# Mutating a minibinder against a Curtobacterium acyltransferase

The target was an acyltransferase from Curtobacterium.

Target sequence: MREQIRWRIDAVLRRLSASGLVRPNVRNLILRRARVHVDSARILSGLSVRGSGLSVADGVFINVDCFIEAEAEVVLEPGVSLAMGVRLLTVTHDIGEPDARAGAMRVRPIRVGRGSWLGAGVTVLPGVSIGEGCVVAAGTMVNRDIPPNMLVAGVPARVIRQLS

Starting binder sequence: DRLEELKSRITPDMSPEELEDALAEATGGRPSDEEIIEFFLRVMFVLANGRHPSEEEYERYKEENEDFGDEHDDEYERRR

All structures and binding outcomes described here were computed, not measured.

## Round 1: p.Ile37Met

Ile37, in the binder's third helix, only grazed target Val26 and was replaced with methionine. The variant was predicted to bind worse, so the starting design remained the parent sequence. Met37 also only grazed Val26, and the binder shifted on the target, perhaps into a poorer fit.

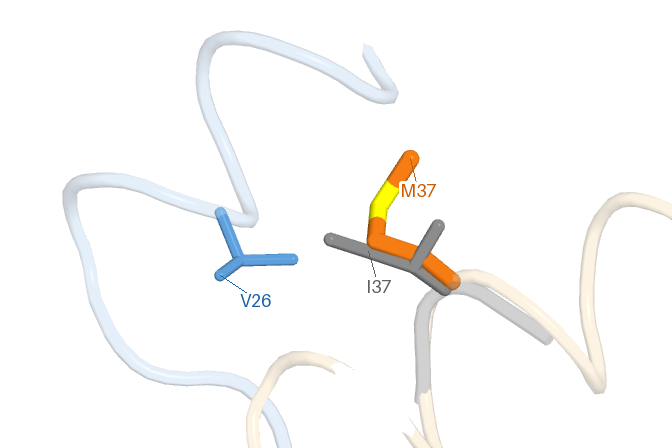
Close-up of p.Ile37Met, with the old side chain gray, the new one orange and target Val26 blue. In every panel, a dashed line is a polar contact in that particular model; the discussion ignores those that don't recur across predictions.

## Round 2: p.Phe40Leu, p.Asp70Glu and p.Arg80Glu

Binder Phe40, in helix 3, rested against target Leu13, Leu16 and Ile30. It became leucine, while loop residues Asp70 and Arg80, neither in steady contact, became glutamates. The set was expected to hurt and was dropped.

Leu40 kept the same partners and Glu70 brushed target Leu29, but binder Leu19 lost its packing against target Leu16. Leucine may have filled this hydrophobic patch less fully than a ring, although its effect was not isolated.

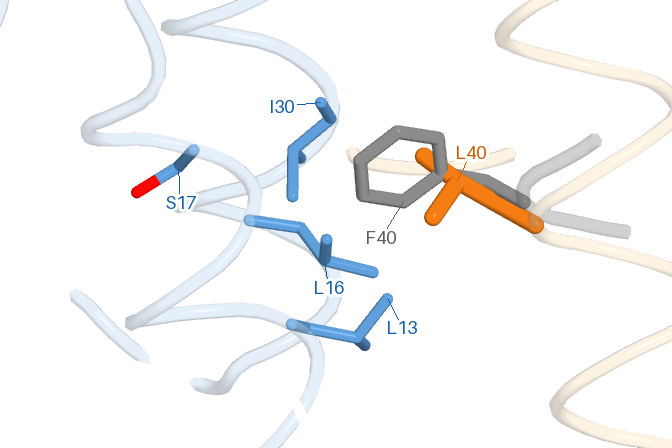
The p.Phe40Leu mutation beside target Leu13, Leu16, Ser17 and Ile30.

## Round 3: p.Val43Gly

Glycine replaced binder Val43, a helix 3 residue in marginal contact with target Val12. This design was predicted to bind far worse and was discarded. It could not be placed reliably on the target. So light a contact hardly explained the loss; glycine, which is flexible and lacks a side chain, may have destabilized the helix.

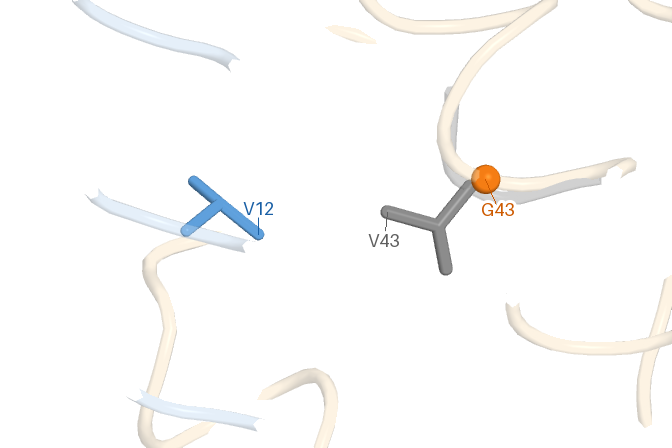
The p.Val43Gly mutation near target Val12.

## Round 4: p.Met44Phe

Binder Met44, which lay against target Ile9, Leu13 and Arg33 from helix 3, became phenylalanine. The mutation was expected to hurt badly and was not kept. No dependable bound arrangement emerged. A rigid ring possibly could not fit where the slender methionine had.

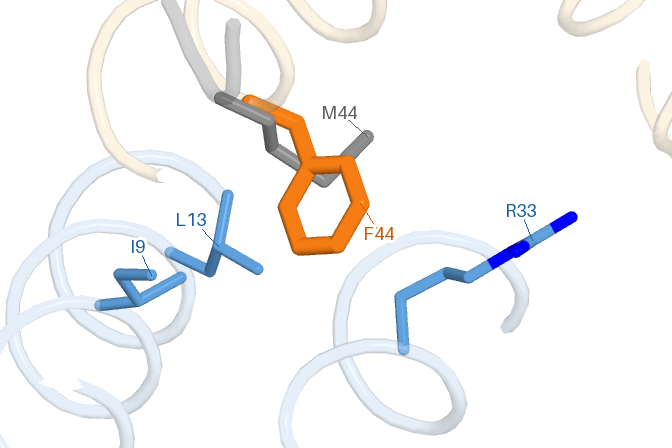
The p.Met44Phe mutation among target Ile9, Leu13 and Arg33.

## Round 5: p.Pro16Tyr, p.Asp33Lys and p.Asp74Glu

Tyrosine replaced binder Pro16, which met target Val12 and Arg15 from helix 2. Lysine replaced Asp33 of helix 3, which formed a salt bridge with target Arg23 and touched Val26. Glutamate replaced Asp74, a loop residue without a steady partner. Predicted binding was worse, and the parent sequence stood.

Tyr16 kept proline's partners and Lys33 still met target Val26, but the salt bridge vanished, the binder moved, and its Ile36 lost contact with target Val22. Repulsion between Lys33 and target Arg23 was one plausible contributor.

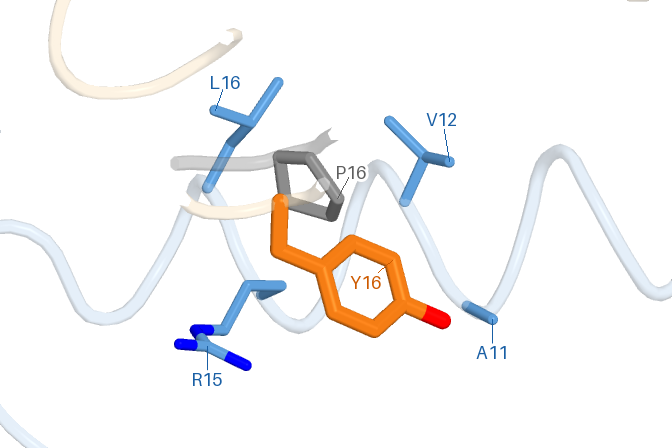
The p.Pro16Tyr mutation beside target Ala11, Val12, Arg15 and Leu16.

## Round 6: p.Asp33Asn

Binder Asp33, the partner of target Arg23 and Val26, was changed to asparagine, its neutral counterpart. The variant was predicted to bind better and became the parent sequence.

Asn33 gave up the salt bridge but stayed against Val26. Elsewhere, binder Ala24 settled onto target Leu21, and binder Tyr76 onto target Asn25. The added packing may have outweighed the charge pair, since salt bridges exposed to water often contribute little.

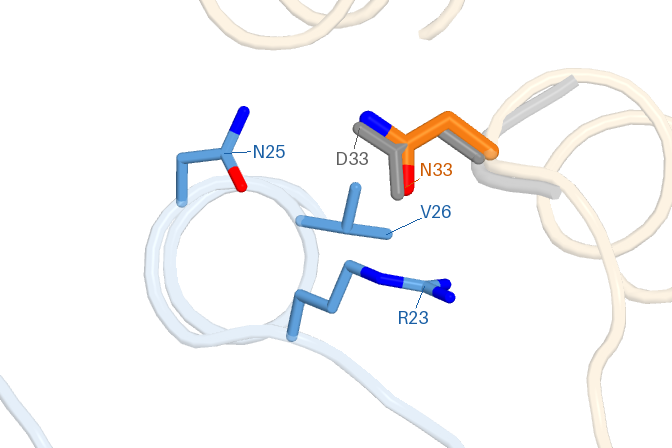
The p.Asp33Asn mutation near target Arg23, Asn25 and Val26.

## Round 7: p.His52Gln

His52, a binder loop residue with no lasting target contact, became glutamine. This was expected to help, and it joined Asn33 in the parent sequence. Gln52 made no lasting contact either, so the contacts left the gain unexplained.

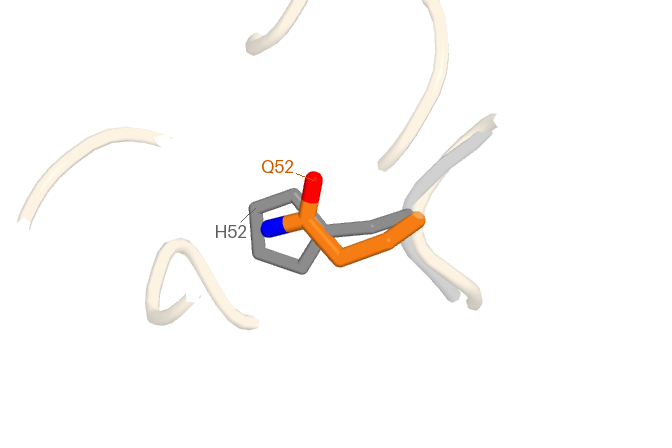
The p.His52Gln mutation, with no target residue close enough to draw.

## Round 8: p.Pro12Ser, p.Pro16Ser and p.Leu47Asp

Serines replaced binder Pro12, whose loop backbone hydrogen-bonded to target Arg8, and Pro16, which lay against target Val12 and Arg15. Aspartate replaced Leu47 of helix 3, which covered target Ile9 and Val12. The combination was predicted to bind far worse and was rejected.

The complex could not be modelled with confidence. A charge facing hydrophobic side chains was probably costly, though losing the rigid prolines may also have mattered.

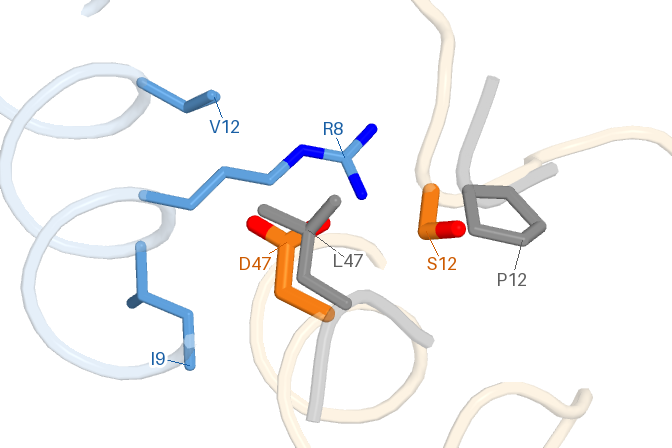
The p.Leu47Asp and p.Pro12Ser mutations laid onto the parent's pose, with target Arg8, Ile9 and Val12.

## Round 9: p.Ile37Met

Methionine again replaced binder Ile37, still at the fringe of target Val26, now in a parent carrying Asn33 and Gln52. Predicted binding was about the same, so isoleucine stayed. Met37 found no steady partner. The contrast with round 1 suggested that this mutation's effect depended on the surrounding sequence.

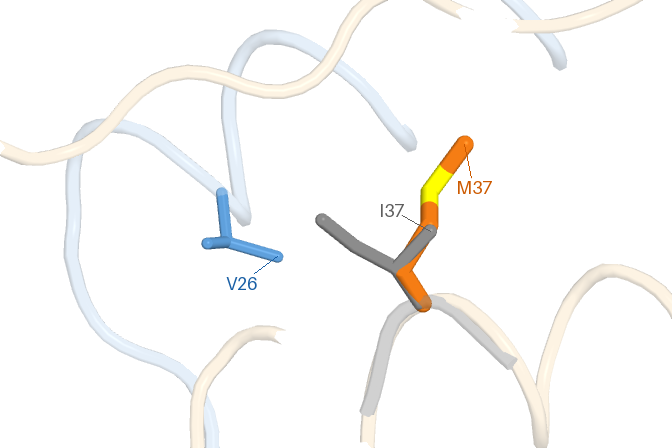
The p.Ile37Met mutation with target Val26.

## Round 10: p.Ser15Thr

Binder Ser15, in a loop and without persistent target contact, became threonine. The mutation was expected neither to help nor to hurt and was left out. Thr15 also went without a partner, so its extra methyl group apparently added nothing.

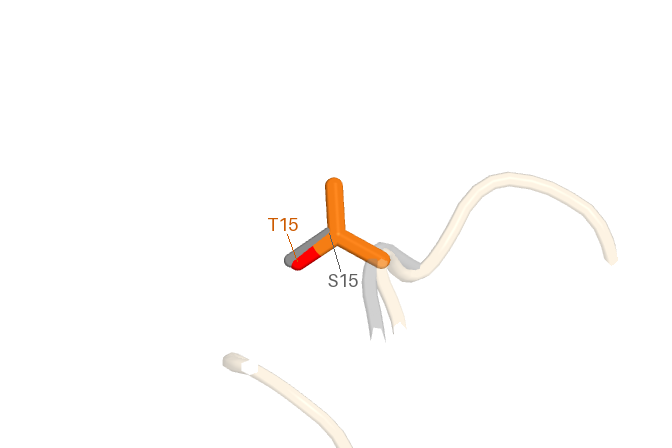
The p.Ser15Thr mutation, with no target residue within drawing range.

## Round 11: p.Ala24Gly, p.Leu47Phe and p.Glu75Tyr

Binder Ala24, in helix 2 against target Leu21, became glycine. Binder Leu47, over target Ile9 and Val12, became phenylalanine, and the unengaged loop residue Glu75 became tyrosine. Together they were expected to hurt, and none was retained.

Gly24 scarcely reached Leu21, Phe47 kept leucine's partners, and Tyr75 remained unengaged. Losing alanine's methyl group may have cost both packing and helix stability, but the bulkier Phe47 could not be ruled out.

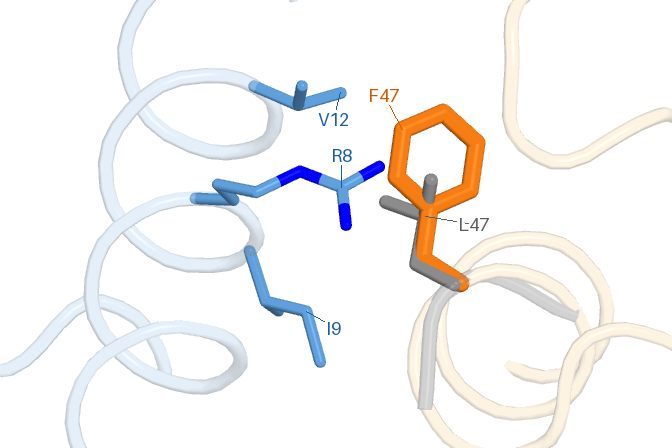
The p.Leu47Phe mutation beside target Arg8, Ile9 and Val12.

## Round 12: p.Gly50Glu

Glutamate replaced Gly50, a binder loop residue lacking any stable target contact. The variant was predicted to bind about as well as the parent sequence, which was retained. Glu50 did not engage the target, which probably explained why its charge mattered little.

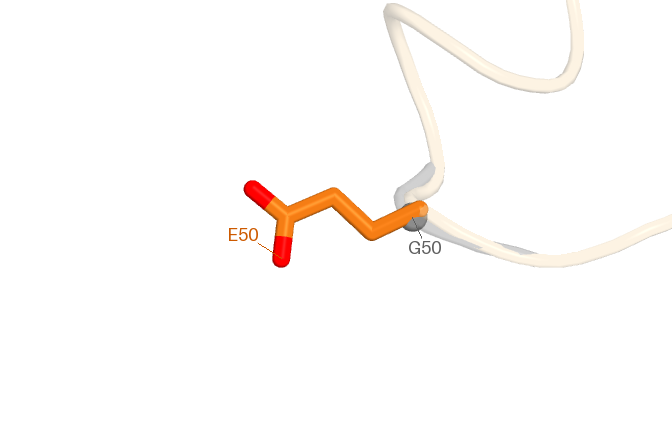
The p.Gly50Glu mutation, with no target residue near enough to show.

## Round 13: p.Ser15Thr, p.Ile37Met and p.Arg42Tyr

Thr15 and Met37 were tried together, along with tyrosine in place of binder Arg42 in helix 3. Of the old residues, Ile37 skimmed target Val26 and the others had no steady contact. This design was predicted to bind better, and all three mutations entered the parent sequence.

Met37 now nestled against target Val26 and Leu29, while Thr15 and Tyr42 stayed off the interface. Methionine's longer reach may have extended the hydrophobic contact. Since neither Thr15 nor Met37 had improved the prediction alone, the gain probably involved Tyr42 or the combination, but Tyr42 was never tested separately.

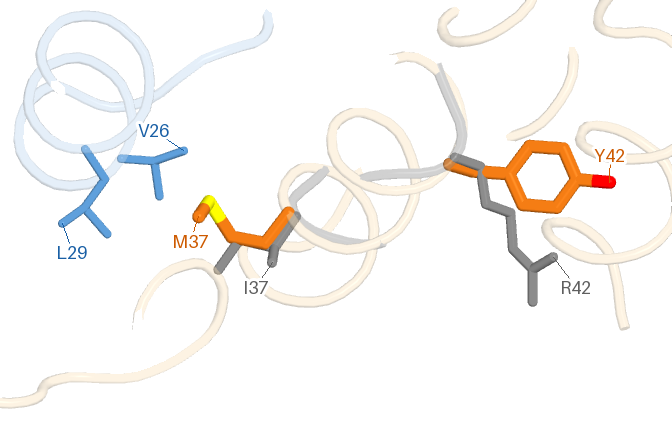
The p.Ile37Met and p.Arg42Tyr mutations with target Val26 and Leu29.

## Round 14: p.Glu66Pro

Binder Glu66, in a loop with no regular target partner, became proline. Predicted binding was essentially unchanged, and the mutation was not adopted. Pro66 had no partner either, and the loop seemed to tolerate a stiffer backbone.

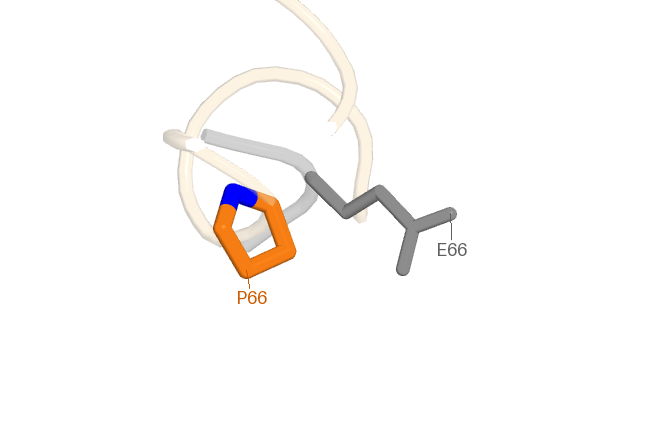
The p.Glu66Pro mutation, with no target residue close enough to appear.

## Round 15: p.Pro12Glu, p.Phe40Trp and p.Phe68Trp

Glutamate replaced binder Pro12, whose backbone bonded to target Arg8. Tryptophans replaced binder Phe40, seated on target Leu13, Leu16 and Ile30, and binder Phe68, a loop residue against target Arg33. The trio was expected to hurt severely and was abandoned.

No trustworthy placement was found. Tryptophan may have been too large for the Phe40 site, though either accompanying mutation could have contributed.

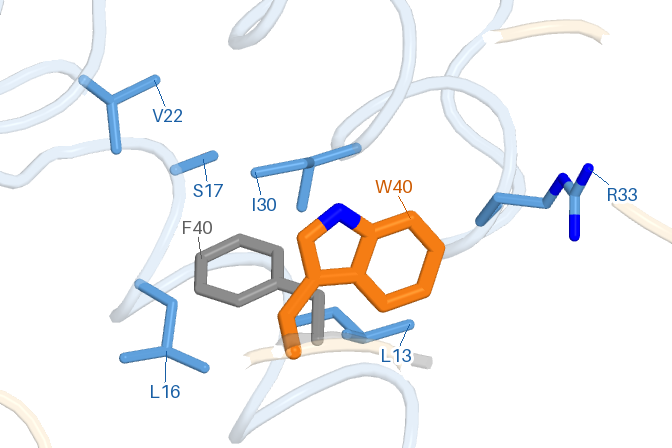
The p.Phe40Trp mutation among target Leu13, Leu16, Val22, Ile30 and Arg33.

## Round 16: p.Asp13Ser, p.Met14Phe and p.Phe40Ser

Binder loop residues Asp13 and Met14, both just brushing target Arg8, became serine and phenylalanine respectively. Binder Phe40, on target Leu13, Leu16 and Ile30, became serine. Far worse binding was predicted, leaving the parent sequence in place.

The binder's position was too uncertain to assign contacts. Small, polar serine probably left the hydrophobic patch uncovered, although position 40 was again not changed alone.

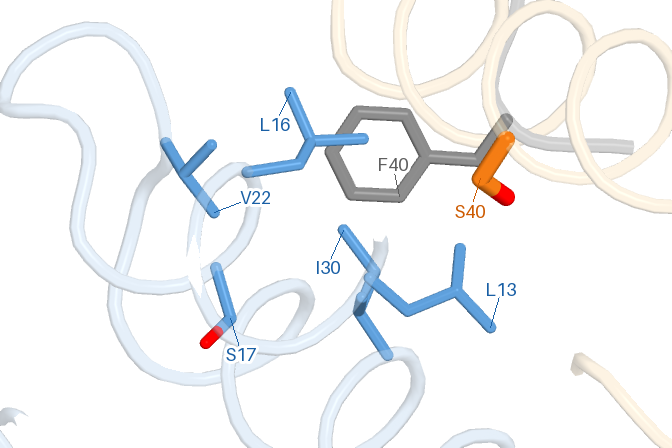
The p.Phe40Ser mutation among target Leu13, Leu16, Ser17, Val22 and Ile30.

## Round 17: p.Met44Gln

Binder Met44, by now touching target Leu13 and Arg33, became glutamine, which is similar in length but polar. The variant was predicted to bind worse and was set aside.

Gln44 lay against target Ile9 and Arg33 and hydrogen-bonded to the latter, which binder Asn65 also reached. The contact with target Leu13 was gone, however. The new bond probably did not repay the lost packing and the cost of pulling an amide out of water.

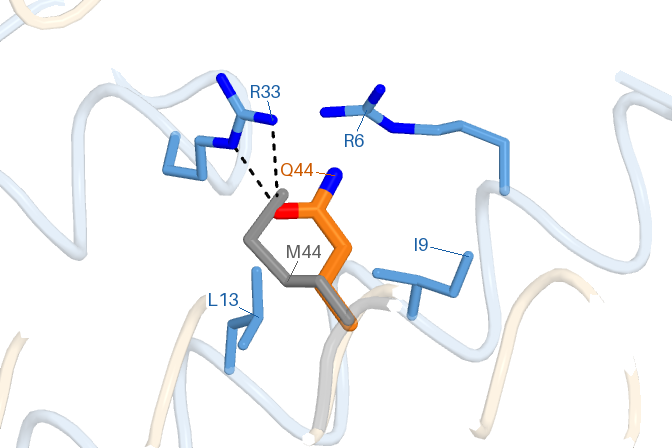
The p.Met44Gln mutation near target Arg6, Ile9, Leu13 and Arg33.

## Round 18: p.Asn33Asp

Binder Asn33, which in this parent hydrogen-bonded to target Arg23 and touched Val26, was returned to aspartate. The reversal was expected to make little difference, so asparagine stayed. Asp33 restored the salt bridge and kept the Val26 contact. The two ways of engaging Arg23 seemed comparable here, suggesting that asparagine's earlier advantage depended on context.

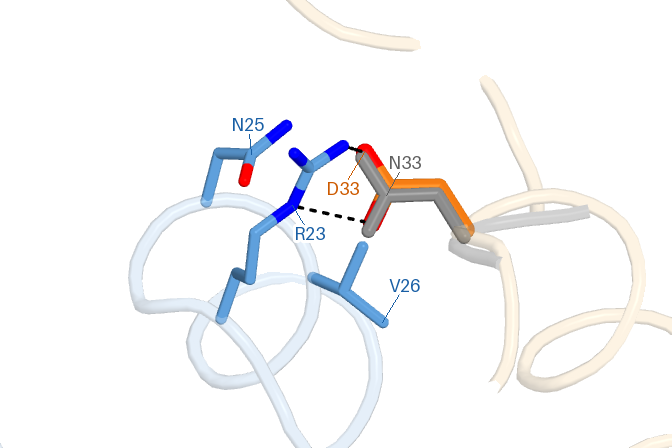
The p.Asn33Asp mutation beside target Arg23, Asn25 and Val26.

## The resulting design

The best design was the one from round 13, carrying p.Ser15Thr, p.Asp33Asn, p.Ile37Met, p.Arg42Tyr and p.His52Gln. It was predicted to bind far better than the starting design, with a confidently modelled interface.

Final binder sequence: DRLEELKSRITPDMTPEELEDALAEATGGRPSNEEIMEFFLYVMFVLANGRQPSEEEYERYKEENEDFGDEHDDEYERRR

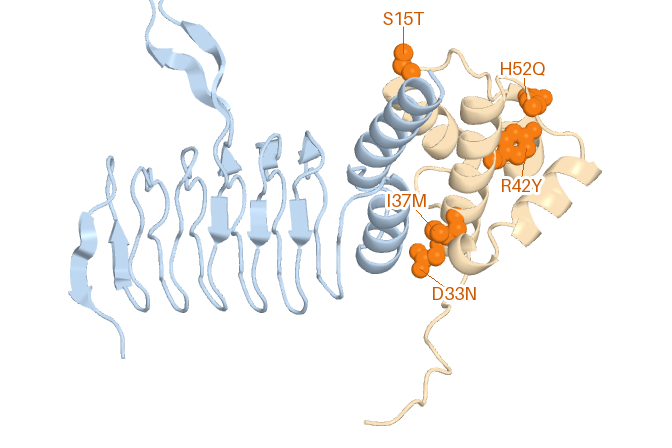
The final complex, with the target pale blue, the binder pale orange and side chains that differ from the start as orange spheres.

## What this target wants from a binder

The predictions favored a closely fitted hydrophobic face on binder helix 3. This meant phenylalanine at position 40 against target Leu13, Leu16 and Ile30, flexible methionine at 44 against target Leu13 and Arg33, and leucine at 47 against target Ile9 and Val12. Binder Ile36 and, in a suitable background, Met37 extended that face across target Val22, Val26 and Leu29. From helix 2, Pro16, Leu19, Leu23 and Ala24 added nonpolar cover over target Val12, Leu16 and Leu21.

Around this core, the favored design offered polar partners to the target's arginines. Binder Glu17 and Glu20 paired with Arg15, the Pro12 backbone with Arg8, and Asn65 with Arg33, against which binder Phe68 also lay. None of these was tested singly. At binder position 33, asparagine or aspartate suited target Arg23.

The predictions disfavored glycine at binder position 43 and either phenylalanine or glutamine at 44. Less certainly, because the mutations came in groups, they also argued against resizing Phe40, putting a charge or ring at 47, trimming Ala24, or placing lysine opposite target Arg23.